Designing a minibinder against a Chitinophaga histidine phosphatase family protein

An exposed β-strand poses two chemical problems: its backbone needs hydrogen-bond partners, and its side chains mix hydrocarbon with polar groups. Our target, a histidine phosphatase family protein from Chitinophaga, offers such a strand to a 70-residue minibinder. Every structure and binding outcome here is computed, not measured.

Target sequence: MLRISLCLMLLWGIVCSMQPPGGAATTVVFVNCAETVHGTAGQVLTRTGHDQADQLVQFLRDQPVEAVYTPFMGCLKQTVAPLAASKNTEVRYFRDACESDPAVMEHILSEMLKKHTGKTIVICAPPKSILKMANLLGIKEKELKPGLGLFEELLIVNVFYGGEAVAQKLNMNFQKKV

Starting binder: MSRRERRILRRALRAARDLRALIRRFAARLAAARGRGARRFRLTATTVIRLRVRGERIVIKLPTLTIVVR

Initially, the binder's first strand pairs with target residues A165 to N173, while its helix lies across target F59, I156, V166 and L170. Each trial is compared with the parent sequence, the best design so far. Substitutions always belong to the binder.

Trial 1. The variant with A16I, L19I, R39Y and R42Q behaves as a poorer binder in the prediction. In the helix, I16 adds packing on target V166 and Q168, and I19 keeps leucine's contacts. Loop residue Y39 reaches target K177. However, Q42 loses the backbone hydrogen bond to target N173, and binder F26 leaves target M172. These losses may outweigh the added packing.

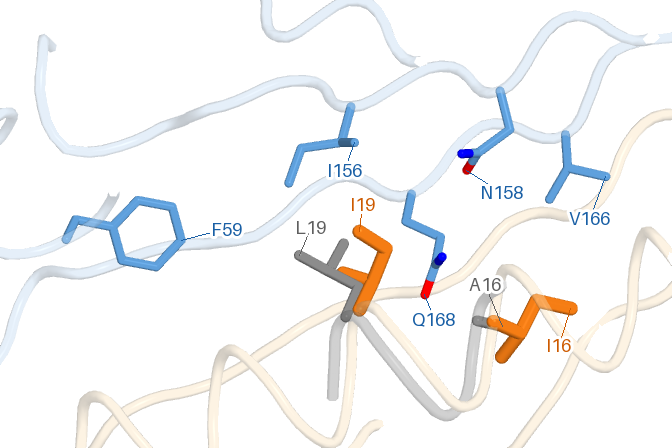
L19I and A16I near target I156, V166 and Q168, with old side chains gray, new ones orange and target residues blue. Each close-up shows one of several predicted models, with close polar atoms joined by dashes; the text follows the consensus of the predictions, so the two can differ.

Trial 2. With I23M and T44H, the binder is predicted to bind less readily. Helix residue M23 still touches target L170, and strand residue H44 keeps its backbone bond to target N171 while adding packing. Binder R42 loses its bond to target N173, although neither substitution can be singled out as the cause.

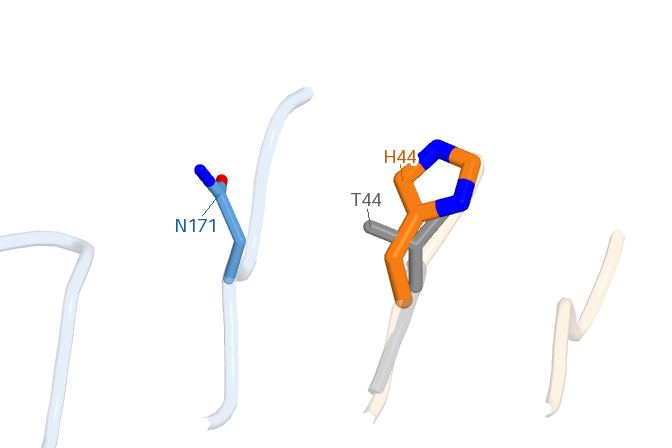
T44H beside target N171, with the old binder laid onto the new pose.

Trial 3. In summary, R11Q is a neutral change in predicted binding. This helix position gives up its packing and hydrogen bond with target G23 but still rests on target F160. The G23 contact therefore appears dispensable, and the parent sequence stays.

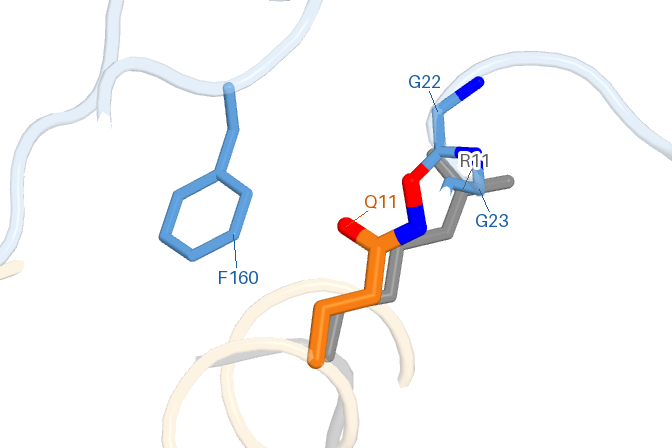
R11Q near target G23 and F160.

Trial 4. Here is how the A16P, I23V, T46D and R50E variant fares: it is predicted to bind far worse. No reliable pose emerges, so explanations are inferences. Proline removes a backbone NH within the helix, aspartate is a poor strand former where T46 pairs with target K169, and glutamate cannot replace R50 as a donor to the backbone of target G138.

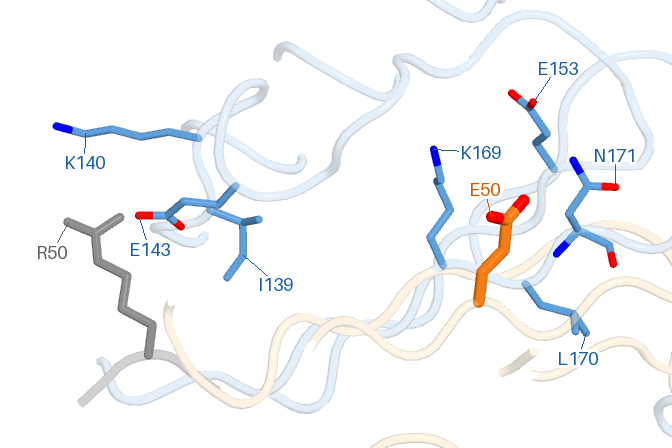
R50E with target I139, K140 and E143, the variant laid onto the earlier pose.

Trial 5. Carrying R14V and T44L, the binder is severely impaired in predicted binding and cannot be placed with confidence. R14 has no stable target contact in the parent sequence, and T44 bonds to target N171 through its backbone, so contacts do not explain the result. Valine's low helix propensity might contribute.

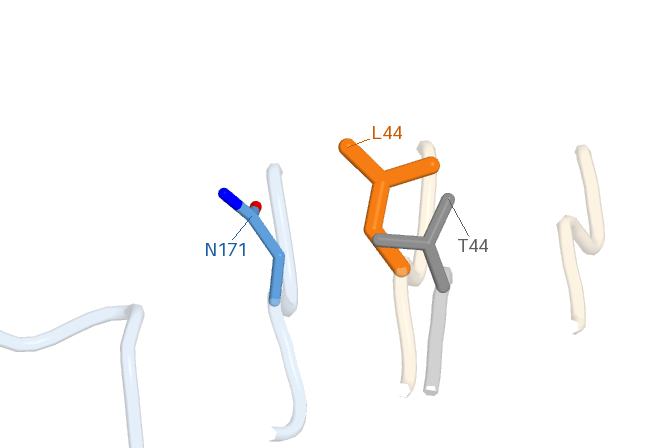
T44L beside target N171, the variant laid onto the earlier pose.

Trial 6. The pair L22Q and F26Y seems to help predicted binding. In the helix, Q22 keeps leucine's packing on target F59 and Q63 and adds hydrogen bonds to the F59 backbone and to Q63. Y26 preserves the ring's contacts with target Q58, F59, M172 and F174. The new polar bonds plausibly help, though the substitutions are not tested separately. Binder R42 loses its backbone pairing with target N173, so that loss need not be decisive. Both substitutions enter the parent sequence.

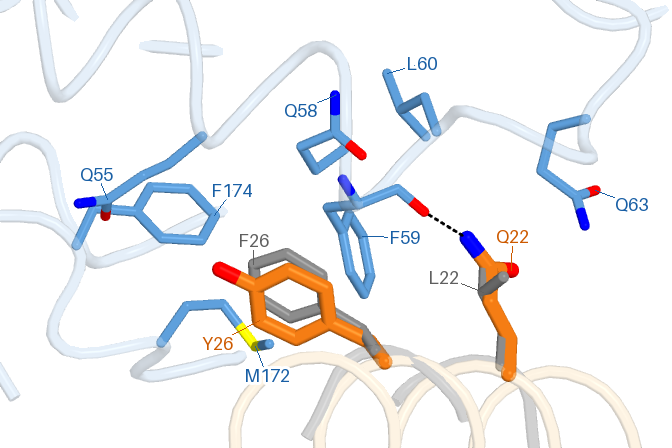
F26Y and L22Q among target Q58, F59, Q63, M172 and F174.

Trial 7. The F41D and R50G variant behaves as a compromised binder in the model. At one end of the strand, D41 scarcely reaches target N173, on which phenylalanine packs. At the other, G50 retains backbone pairing with target A165 but loses arginine's hydrogen bonds to target G138 and G163. Both ends may thus be held more loosely.

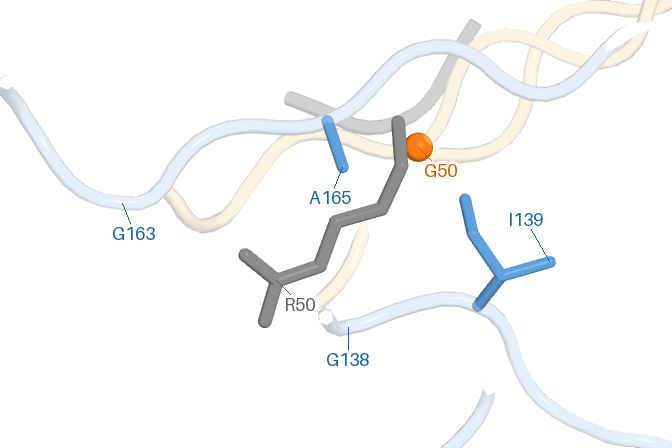
R50G near target G138, G163 and A165.

Trial 8. Given R7Q, R25E, R34W and F41L, the binder is expected to bind much less readily. Q7 loses arginine's packing on target P21, E25 and W34 make no lasting contact, and L41 moves from target N173 to F174. The pose shifts: the strand gains backbone bonds, but binder Q22 leaves target F59. Removing three arginines and placing glutamate near target D62 may also be electrostatically unfavorable.

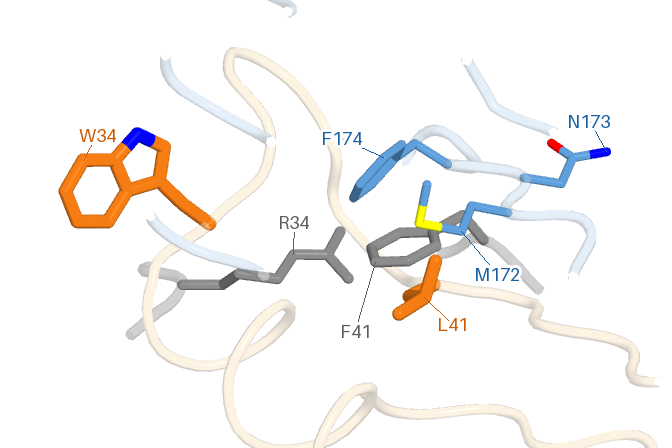
F41L and R34W with target M172, N173 and F174, the old binder laid onto the new pose.

Trial 9. Taken together, I8N, A12M, R42Y and T46W are a large predicted setback, leaving no dependable pose. In the parent sequence, A12 sits against target F160 and V166, where methionine may be too large. I8N shortens the side chain facing target E164, and two aromatic rings arrive on the pairing strand. Any of these could contribute.

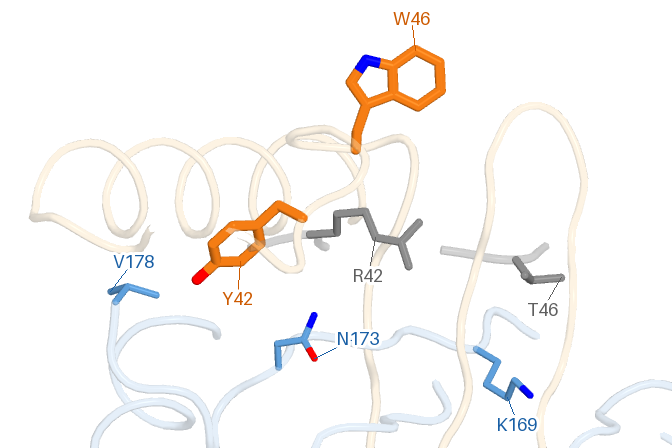
T46W and R42Y near target K169 and N173, the variant laid onto the earlier pose.

Trial 10. Now consider I8R: this variant is predicted to bind better. Isoleucine offers only hydrocarbon to target E164, whereas arginine packs on both E164 and G162 and brings positive charge near the carboxylate. The new salt bridge to E164 actually comes from binder R11, one helical turn away, so the benefit may be partly indirect. R8 is carried forward.

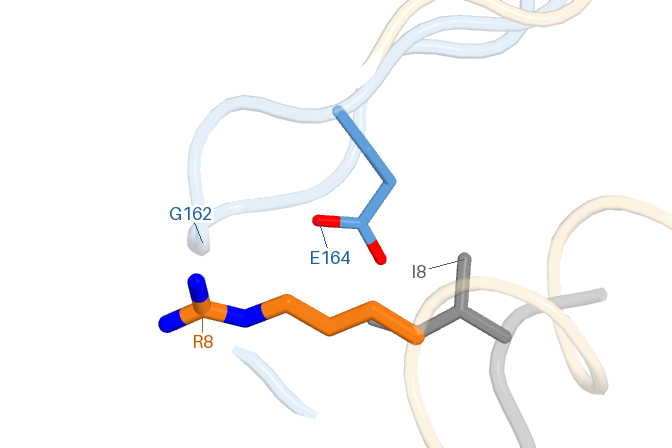
I8R beside target G162 and E164.

Trial 11. Carrying A12L, I49L, L51N and K61A, the binder is greatly impaired in the prediction, with no trustworthy pose. Leucine at 12 may crowd target F160 and V166. The other changes alter the strand's packing on target V166, make position 51 polar, and remove the lysine lying against target E143. Their effects cannot be separated.

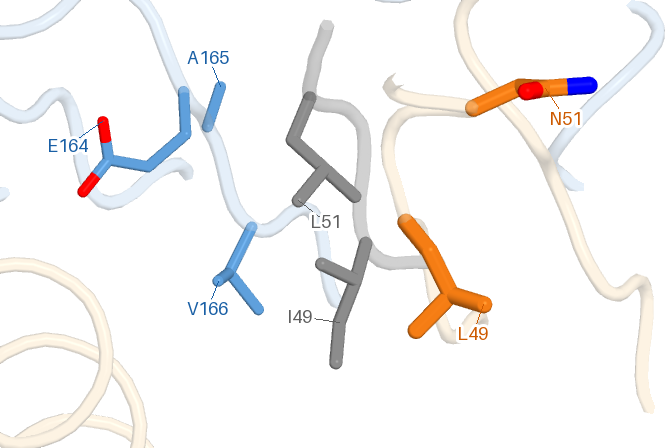
I49L and L51N near target E164, A165 and V166, the variant laid onto the earlier pose.

Trial 12. The pair F41Y and T47L seems to hurt predicted binding badly, and the pose becomes uncertain. In the parent sequence, T47 both packs on and hydrogen-bonds to target Q168, and leucine has no hydroxyl to offer. That is a plausible cause, but the added hydroxyl at 41, beside target F174 and Q175, could also matter.

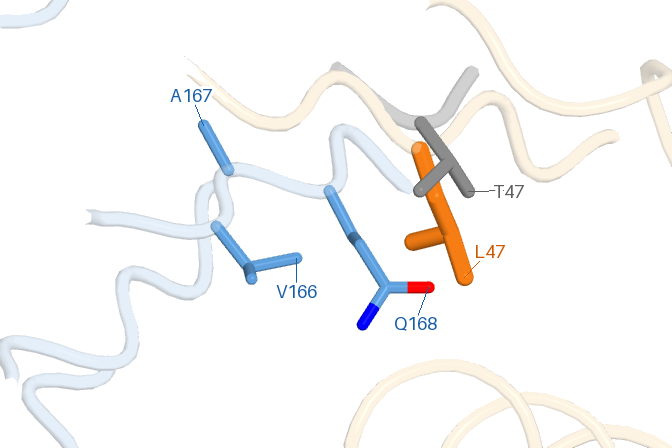
T47L near target V166, A167 and Q168, the variant laid onto the earlier pose.

Trial 13. The I23V and A45M variant behaves as an improved binder in the model. V23 retains isoleucine's contacts with target F59 and L170. On the strand, A45 only grazes the target, whereas M45 packs on target Q168 and L170. Methionine may fill spare room, perhaps helped by the smaller valine. Both are kept, and V23 is evidently tolerable despite its presence in trial 4.

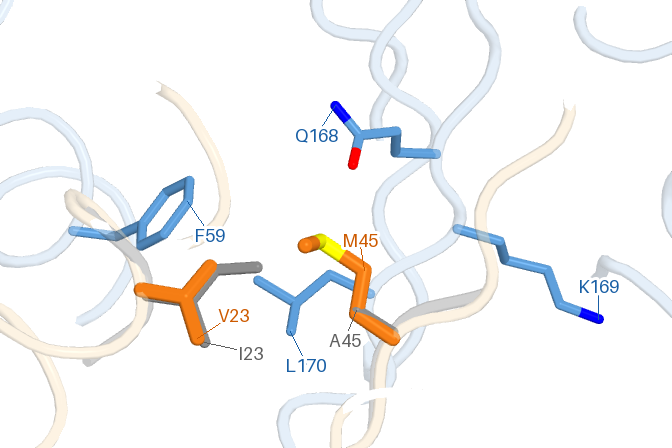
I23V and A45M around target F59, Q168 and L170.

Trial 14. With R39Y, T47R, R50W and K61Y, the binder is predicted to bind far less readily, and no convincing pose remains. The changes replace T47, which bonds to target Q168, and R50, which bonds to the backbone of target G138 and G163. Their bulky replacements may not reproduce that geometry. Positions 39 and 61 have little contact to lose.

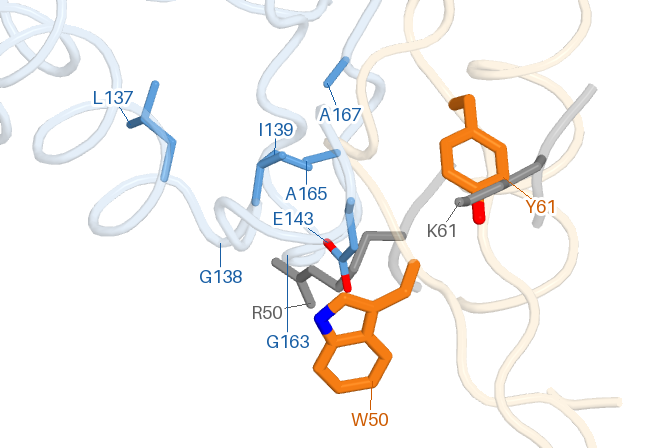
R50W and K61Y near target G138, E143 and G163, the variant laid onto the earlier pose.

Trial 15. The combination L19N, F41A, T44V and K61R amounts to a predicted improvement. Helix residue N19 trades packing on target I156 for hydrogen bonds to target N158 and Q168, pairing amide with amide. A41 packs on target F174, and nearby binder R40 gains a backbone bond to target Q175. V44 preserves strand pairing. On the second strand, R61 hydrogen-bonds to the backbone of target E143, which lysine only brushes. Credit cannot be divided, and all four join the parent sequence.

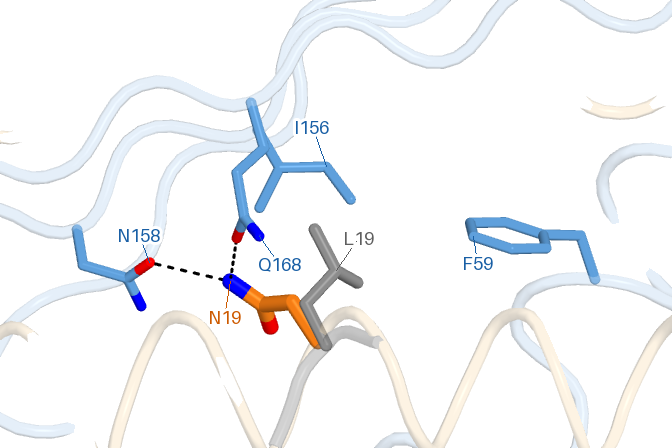
L19N near target I156, N158 and Q168.

Trial 16. As for V44S, the variant is predicted to bind about the same. Serine makes the same backbone bond to target N171 as valine, suggesting that either small side chain will serve. The parent sequence keeps V44.

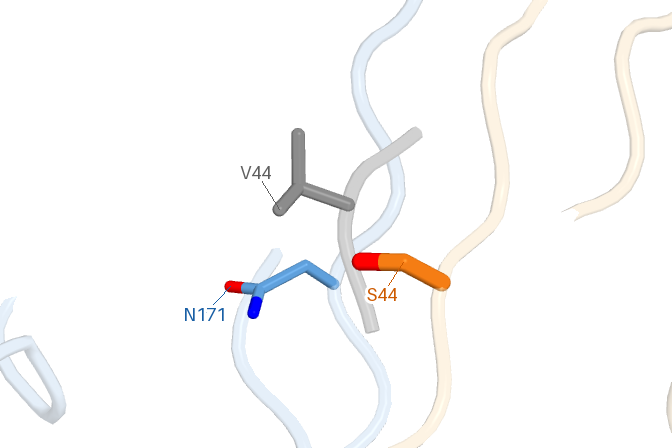
V44S beside target N171.

The best design is that of trial 15, carrying I8R, L19N, L22Q, I23V, F26Y, F41A, T44V, A45M and K61R. It has a confidently modelled interface and is predicted to bind far better than the start.

Final binder: MSRRERRRLRRALRAARDNRAQVRRYAARLAAARGRGARRARLVMTTVIRLRVRGERIVIRLPTLTIVVR

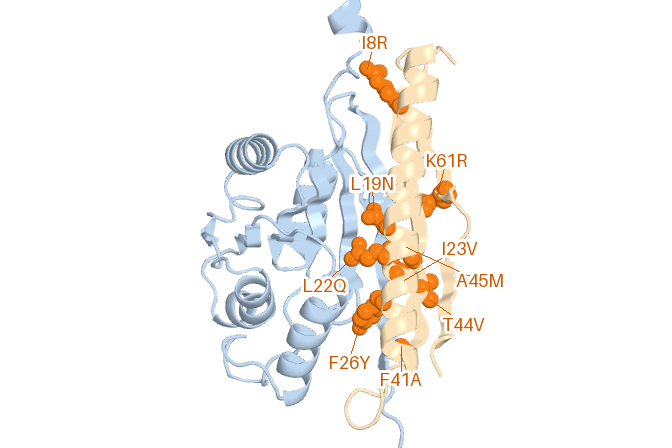
The final complex, with the target pale blue, the binder pale orange and side chains that differ from the start as orange spheres.

The predictions favor a binder whose even-numbered strand residues from 40 to 50 pair with the target backbone from Q175 to A165. They favor hydrophobic side chains at binder positions 23, 43 and 45 against target F59, L170 and M172, and an aromatic ring at 26 beside target F59 and F174. Polar parts of the site suit polar partners: binder N19 and T47 at target Q168, Q22 at target Q63, and arginines at 8, 50 and 61 near target E164, G138 and E143, respectively. Small residues serve at 41 and 44.

The predictions argue against proline in the helix, larger residues at 12, and replacing T47 or R50. These cautions all come from combined substitutions, so they are less certain than the predicted benefit of arginine at position 8.